User: I have an 85-residue minibinder and its target, an integron-associated effector binding protein domain-containing protein.

Starting binder: SLEELIKKLENLSREMKKGLKFLKKVAKGGSGLNKLELKSQLADFRFYFHSQQRKELRKYLESQGVSEKDIKKAIKLFDEVLKNS

Target: MANYTIEEKDSFVVLGFGTELKSDYTDYMGINKEKADFWHAVNEDGRLDALKAVATNDYIFIVNEAVNNKMMHYAGVLTDETLPEATRVIQFPKGEYVVVKGEAPTAEELANTVTGIAFGQALQEATDYAYVGGPNAAVVMDQQNGQVYGEMWIPVIKK

Predicted complex (target, then binder):
């Protein structure tokens, strides 16, 4: 059984920089490489630092979203501010969320772990709730002693 | 033991296939769900299980004293098998 909770959340806004994922979805190793390359670039070229400068907390959001028939991937932070160069303002709805908590040696591993558990097990086990789309995020919350801590947040509706 | 490794890998593969079947069913349900968004999650989901199987294989080989050179060869072969499955 997956360890998950159903949590009520107020609406919030994530400001992010994004990239299009161009690999075919069956090429999951290619998809993961595109994500890794994007995060490396965002870390190295100052975009992540710019986001952190306007963030209201220390959480880093790893967001997947379909936009205009494209698979989009974002690096974002919680903020009510905007940046002129930011590519996306992502609205997360008020409501119930499936929440899967996890930890891993890296943020990439954390995101993969909590996403896999949430979409592969927790959604199946939460039979009273439906995943109906919308933005979802792996949220990197803390880093201590070589471990990264965080959660997957998936908006759901009660059936 | 090798038997324990094989059981762990088989369990991971079974859970992956079960989850893929569920997510494909959710995508066909069509209640406003954007299928492209789900495709990205399917890729992450497959990668998660592949990574867990890789970690279990490496852990076992290390426990048996296998050289890093031979561990890398085994992981590469394992990746090739999974890539084609």
């Amino acid at each position: 059984m997956a360890n998950y909770t159903i949590e009520e959340k107020d609406s919030f806004v994530v400001l992010g920089f994004g990239t299009e994922l161009k690999s075919d979805y069956t090429d999951y190793m290619g998809i993961n490489k595109e994500k890794a390359d994007f995060w490396h670039a965002v870390n190295e070229d100052g975009r992540l630092d710019a986001l952190k400068a306007v963030a209201t907390n220390d959480y880093i959001f790893i967001v997947n979203e379909a936009v205009n028939n494209k698979m989009m991937h974002y690096a974002g932070v919680l903020t009510d501010e905007t940046l002129p160069e930011a590519t996306r303002v992502i609205q997360f709805p008020k409501g119930e969320y499936v929440v899967v908590k996890g930890e891993a040696p890296t943020a990439e591993e954390l995101a993969n772990t909590v996403t896999g558990i949430a979409f592969g097990q927790a959604l199946q086990e939460a039979t009273d709730y439906a995943y109906v789309g919308g933005p979802n995020a792996a949220v990197v919350m803390d880093q201590q002693n070589g471990q990264v801590y965080g959660e997957m947040w998936i908006p759901v509706i009660k059936k | 033991s090798l038997e324990e490794l094989i059981k762990k890998l088989e369990n991971l593969s079974r859970e992956m296939k079960k989850g893929l079947k569920f997510l494909k069913k959710v995508a066909k349900g069509g209640s406003g769900l954007n299928k492209l968004e789900l495709k990205s999650q399917l890729a992450d989901f497959r990668f998660y299980f592949h990574s867990q199987q890789r970690k279990e294989l490496r852990k076992y080989l290390e426990s048996q004293g296998v050289s890093e050179k031979d561990i890398k060869k085994a992981i590469k072969l394992f990746d090739e098998v999974l890539k084609n499955s």

How does the binder sit?

Advisor: Mostly on its second helix. Binder L33 to L38 lie against the target's strands and loops around A66 and Y131, while binder A43 to H50 meet the target helices bearing Y28 and G116. Binder D44 and K55 form salt bridges with target K35 and E109, and F22 and L23 add contacts from the first helix. All structures and outcomes here are computed predictions, not measurements.

User: Call the best design so far the parent, and build each design on it. What does E15Y+A43E do?

Advisor: Binder E15, in the first helix, grazes target Q121, and A43 rests on target Y28 and I31. The pair is predicted to be damaging. No reliable pose emerges, so it is only a guess that glutamate is too large or charged for that nonpolar patch.

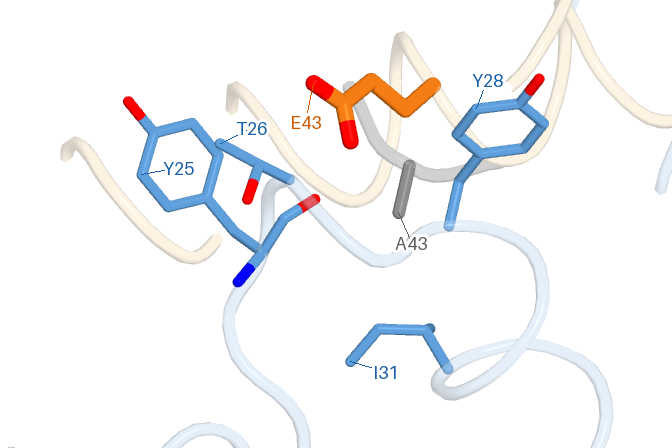
A43E laid onto the parent's pose, with the old side chain gray, the new one orange, and target Y25, T26, Y28 and I31 blue. Here and below, any dashes link polar atoms that lie close in one sampled model; the discussion ignores those that don't recur across predictions.

User: And L33M+D44Q?

Advisor: Binder L33 touches target Y131 and V132, while D44 pairs with target K35 and touches T115. This design underperforms in silico and cannot be placed with confidence. Losing the charge opposite the lysine is a plausible cause, though neither change is isolated.

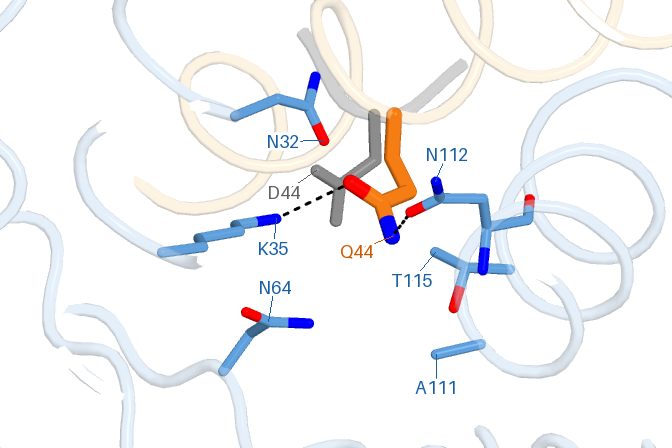
D44Q, with target residues including K35, N112 and T115.

User: What about L38A alone?

Advisor: Binder L38 leans on target Y131. The change is predicted to be highly advantageous, and this design becomes the parent. A38 has no lasting target contact, but binder Q41 reaches target Y131 and binder F47 reaches target M29. Although binder S40 and Q41 lose hydrogen bonds, removing bulk may let the helix settle better.

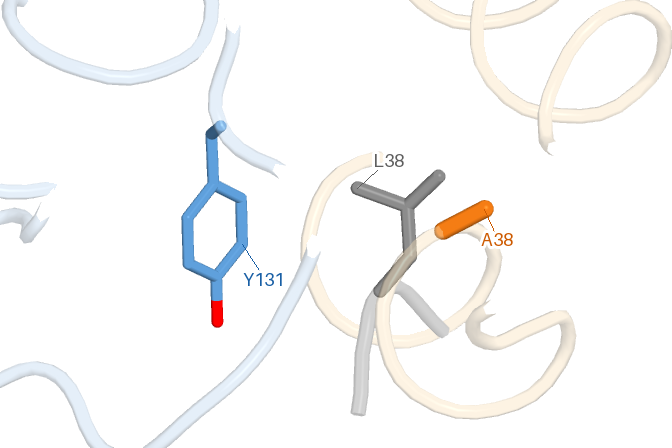
L38A beside target Y131.

User: How does F22Y+N34Y fare?

Advisor: Binder F22 lies against target L123 and Q124, and N34 brushes target A66. Together the changes are predicted to be harmful. Y34 reaches target V132 and G133, but Y22 loses target L123, perhaps because a hydroxyl suits that greasy spot poorly.

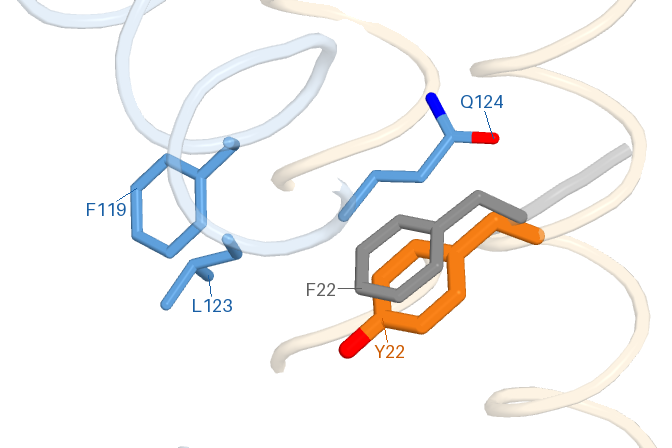
F22Y near target F119, L123 and Q124.

User: E37M+F45I?

Advisor: Binder E37 touches target A66 and G133 and hydrogen-bonds to the G134 backbone; F45 covers target G116 and G120. This design far outperforms the parent in silico and replaces it. M37 lies along target Y131, V132 and G133, and I45 meets target F119 and G120. Avoiding a partly buried charge may help, as may the more compact isoleucine.

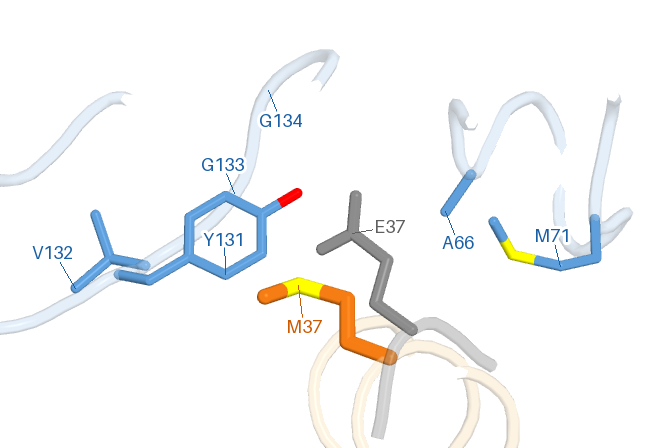
E37M among target A66, M71 and Y131 to G134.

User: What happens with M37W+A43F?

Advisor: Binder M37 follows that target loop, and A43 sits on target Y28. The prediction is severely damaging, with no trustworthy pose. One or both rings may be too bulky for the helix to seat.

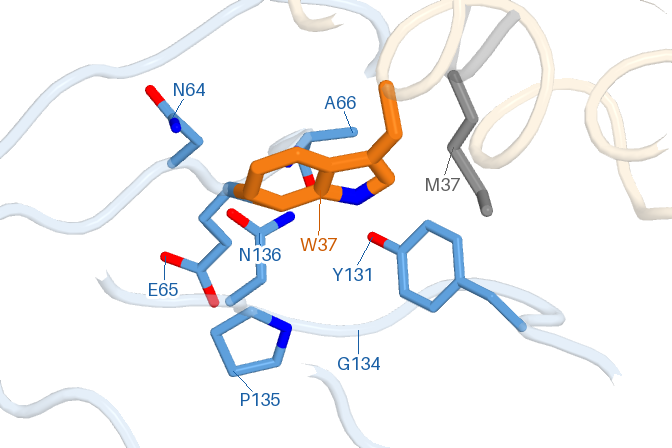
M37W, with target residues including N64, A66, Y131 and N136.

User: And A43S+F47Q?

Advisor: Both binder residues touch target Y28, and F47 also meets target M29, N32 and N112. The changes are predicted to be tolerated, without gain, so the parent stays. Both keep contact with target Y28, and Q47 hydrogen-bonds to target N32, possibly offsetting the lost ring packing.

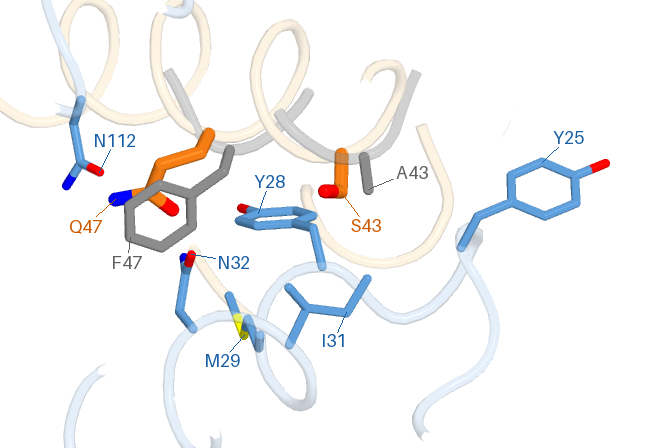
A43S+F47Q around target Y28, M29, N32 and N112.

User: What of F49Y+H50L?

Advisor: Binder F49 touches target Q121, while H50 both contacts and hydrogen-bonds to target Y28. In silico this design is level with the parent, which is kept. Y49 gains a hydrogen bond to target Q121 and L50 retains only the packing, which may be an even trade.

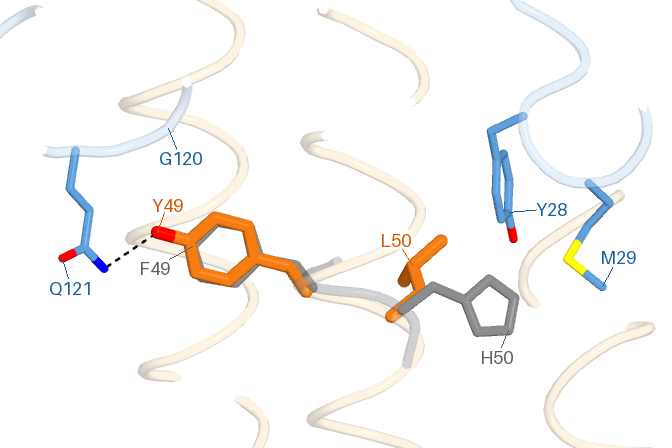
F49Y+H50L with target Y28, M29, G120 and Q121.

User: L33N+K39D?

Advisor: Binder L33 skims target A66, V132 and G133, and K39 rests on target Y25. The pair is predicted to be harmless but is not carried forward. N33 meets target A66 and V67 and hydrogen-bonds to the N69 backbone. D39 still touches target Y25, suggesting that this contact needs no positive charge.

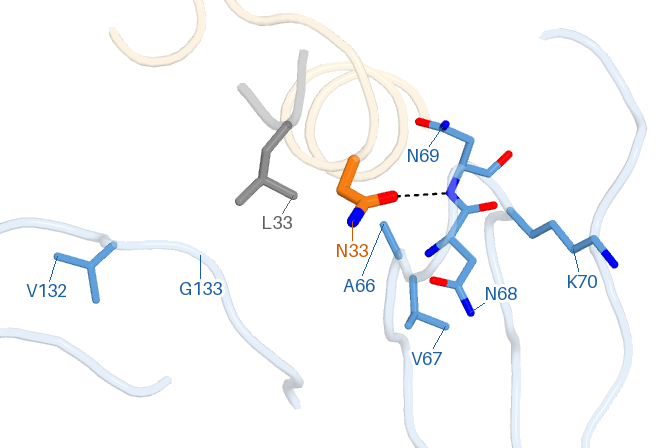
L33N near target A66 to K70, V132 and G133.

User: How about L36K+R46K?

Advisor: Binder L36 nestles among target A66, N69, K70 and M71, and R46 lies on target Y28. The design underperforms in silico. Both lysines keep those neighbors, though binder M37 loses target Y131, so the contacts explain little. A positive charge beside target K70 might be unfavorable.

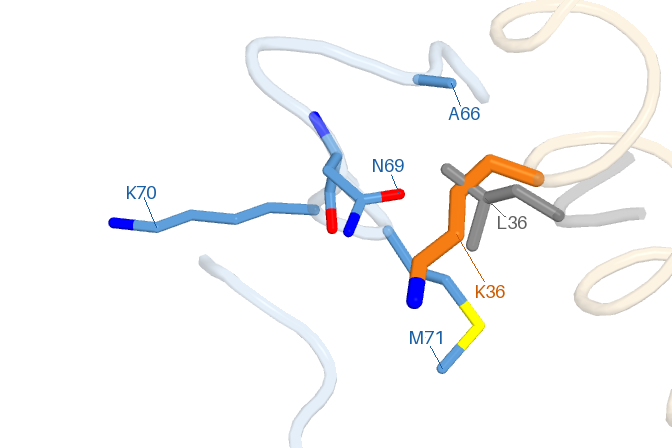
L36K among target A66, N69, K70 and M71.

User: And Q41G+F47Y?

Advisor: Binder Q41 contacts target F119, and F47 spans target Y28, M29, N32 and N112. These changes are predicted to be helpful, and both enter the parent. Y47 keeps the same partners, while G41 hardly reaches target F119. Binder L23 gains target Y131, and binder S51 hydrogen-bonds to target N112. Glycine may allow a closer fit despite its usual cost in a helix, but its share is unknown.

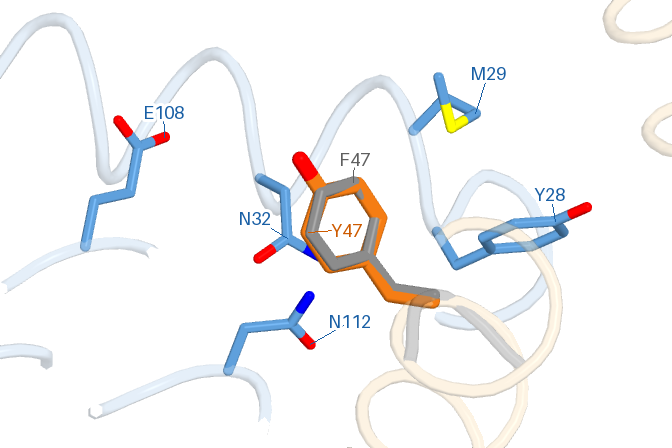
F47Y with target Y28, M29, N32, E108 and N112.

User: What does G30M+K39L do?

Advisor: Binder G30, in the loop between the helices, has no regular target contact; K39 touches target Y25. The design outperforms in silico and becomes the parent. M30 reaches target Y131 and V132, L39 stays on target Y25, and binder N34 hydrogen-bonds to the target V132 backbone. Extra nonpolar packing at either site could account for the gain.

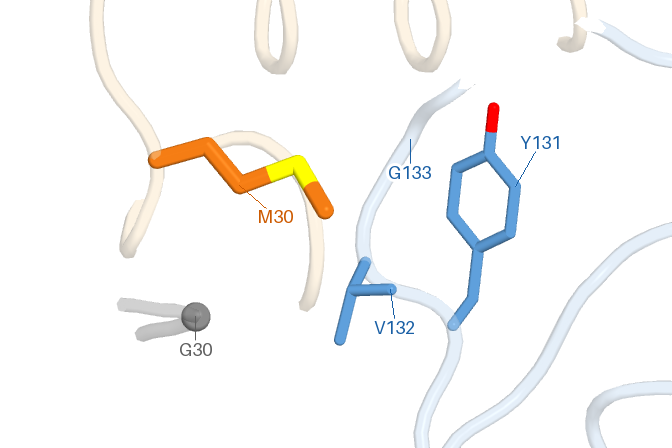
G30M by target Y131, V132 and G133, with the old binder laid onto the new pose.

User: L23Y+R46E?

Advisor: Binder L23 lightly touches target F119 and Y131. R46 lies on target Y28 and hydrogen-bonds to the T26 backbone. This pair is predicted to be very harmful. Y23 contacts target F119 and L123, while E46 keeps target Y28 but loses the hydrogen bond. That loss may matter, or the larger residue at 23 may shift the binder.

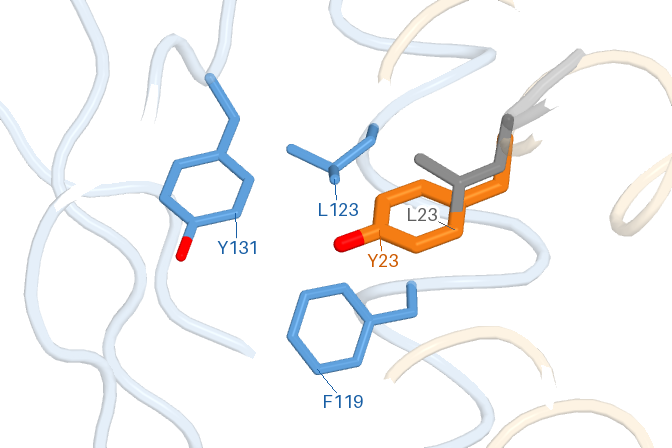
L23Y near target F119, L123 and Y131.

User: What about D44A+R46L?

Advisor: Binder D44 bridges to target K35 and touches T115; R46 holds target T26 and Y28. The design underperforms badly in silico. A44 and L46 still touch target T115 and Y28 respectively, but the salt bridge and backbone hydrogen bond vanish. Packing alone seems unable to replace them.

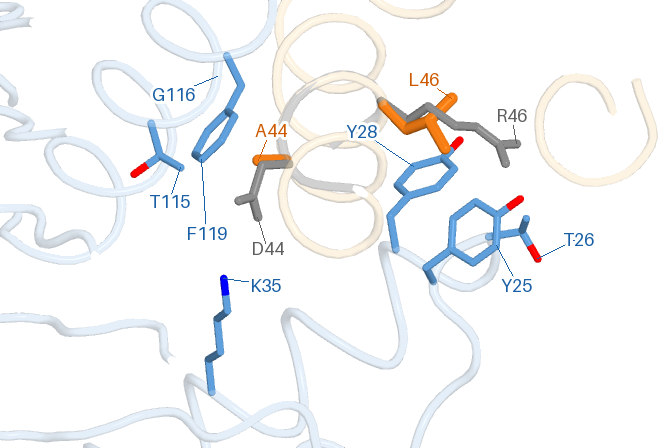
D44A+R46L, with target residues including T26, Y28, K35 and T115.

User: And Y48S+H50M?

Advisor: Binder Y48 covers target T113, G116 and I117; H50 touches target Y28 and M29 and hydrogen-bonds to the former. The combination is predicted to be damaging. S48 turns to hydrogen bonding with target N112, and M50 keeps only packing against target Y28. Since the H50L design tolerates losing the histidine, the missing tyrosine ring is the likelier cause.

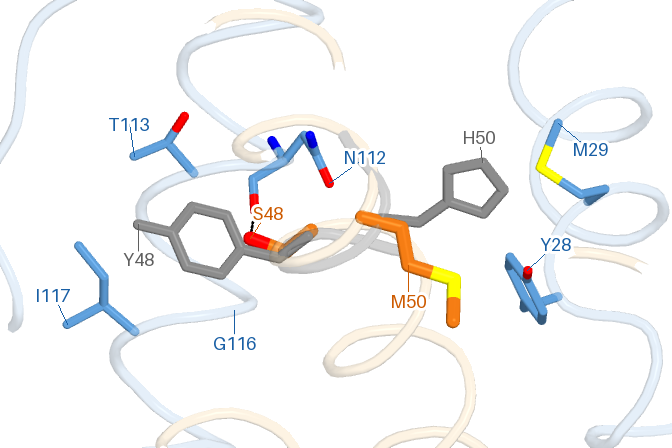
Y48S+H50M with target Y28, M29, N112, T113, G116 and I117.

User: How does L33N do by itself?

Advisor: In this parent, binder L33 touches target A66. The change is predicted to be neutral, so leucine stays. N33 adds target V67 and hydrogen bonds to the backbone of target N68 and N69, which may just repay the cost of shedding water.

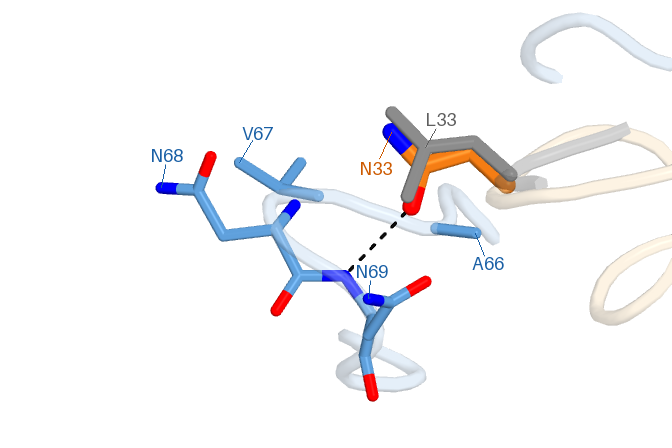
L33N beside target A66, V67, N68 and N69.

User: And L36T?

Advisor: Binder L36 contacts target A66, N69 and M71. Threonine is predicted to be tolerated, leaving the parent unchanged. It keeps target A66 and M71, while binder L33 picks up target N68, so a smaller uncharged side chain appears sufficient.

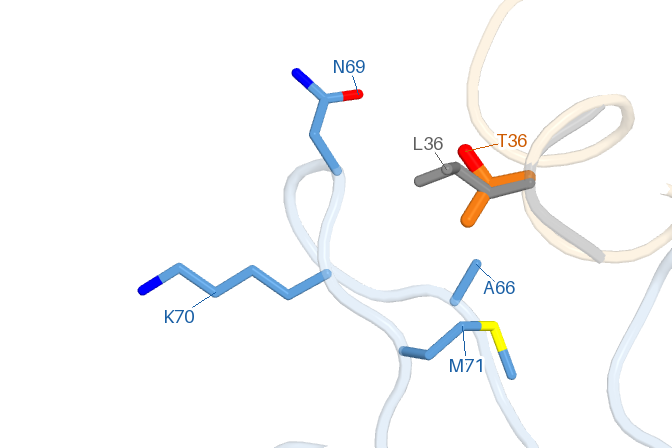
L36T with target A66, N69, K70 and M71.

User: Which design is best overall, and what does this target want?

Advisor: The best carries G30M+E37M+L38A+K39L+Q41G+F45I+F47Y. It far outperforms the start in silico, and its interface is confidently predicted.

Its sequence: SLEELIKKLENLSREMKKGLKFLKKVAKGMSGLNKLMALSGLADIRYYFHSQQRKELRKYLESQGVSEKDIKKAIKLFDEVLKNS

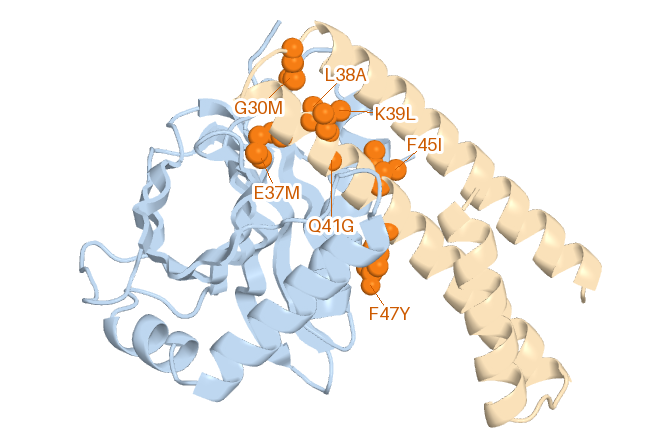
The whole final complex, with the target pale blue, the binder pale orange, and side chains that differ from the start as orange spheres.

The predictions favor a helix with nonpolar packing around a few polar anchors. Binder D44 pairs with target K35, and R46 bonds to the target T26 backbone; the bridge from binder K55 to target E109 persists but is untested. Aromatic binder residues at 22 and 48 cover the target helix around L123 and G116. Methionines at binder 30 and 37 line the target's Y131 to G133 loop, alongside binder L39, I45 and Y47 on the interface helix. Small side chains are favored at binder 38, 41 and 43, while 33, 39, 47, 49 and 50 accept some variety.

The predictions disfavor designs that remove binder D44 or R46, shrink Y48, put lysine at 36 or tryptophan at 37, or add bulk or charge at 43. Most of these preferences are inferred from paired changes; the only gain traced to a single change comes from trimming binder L38 to alanine.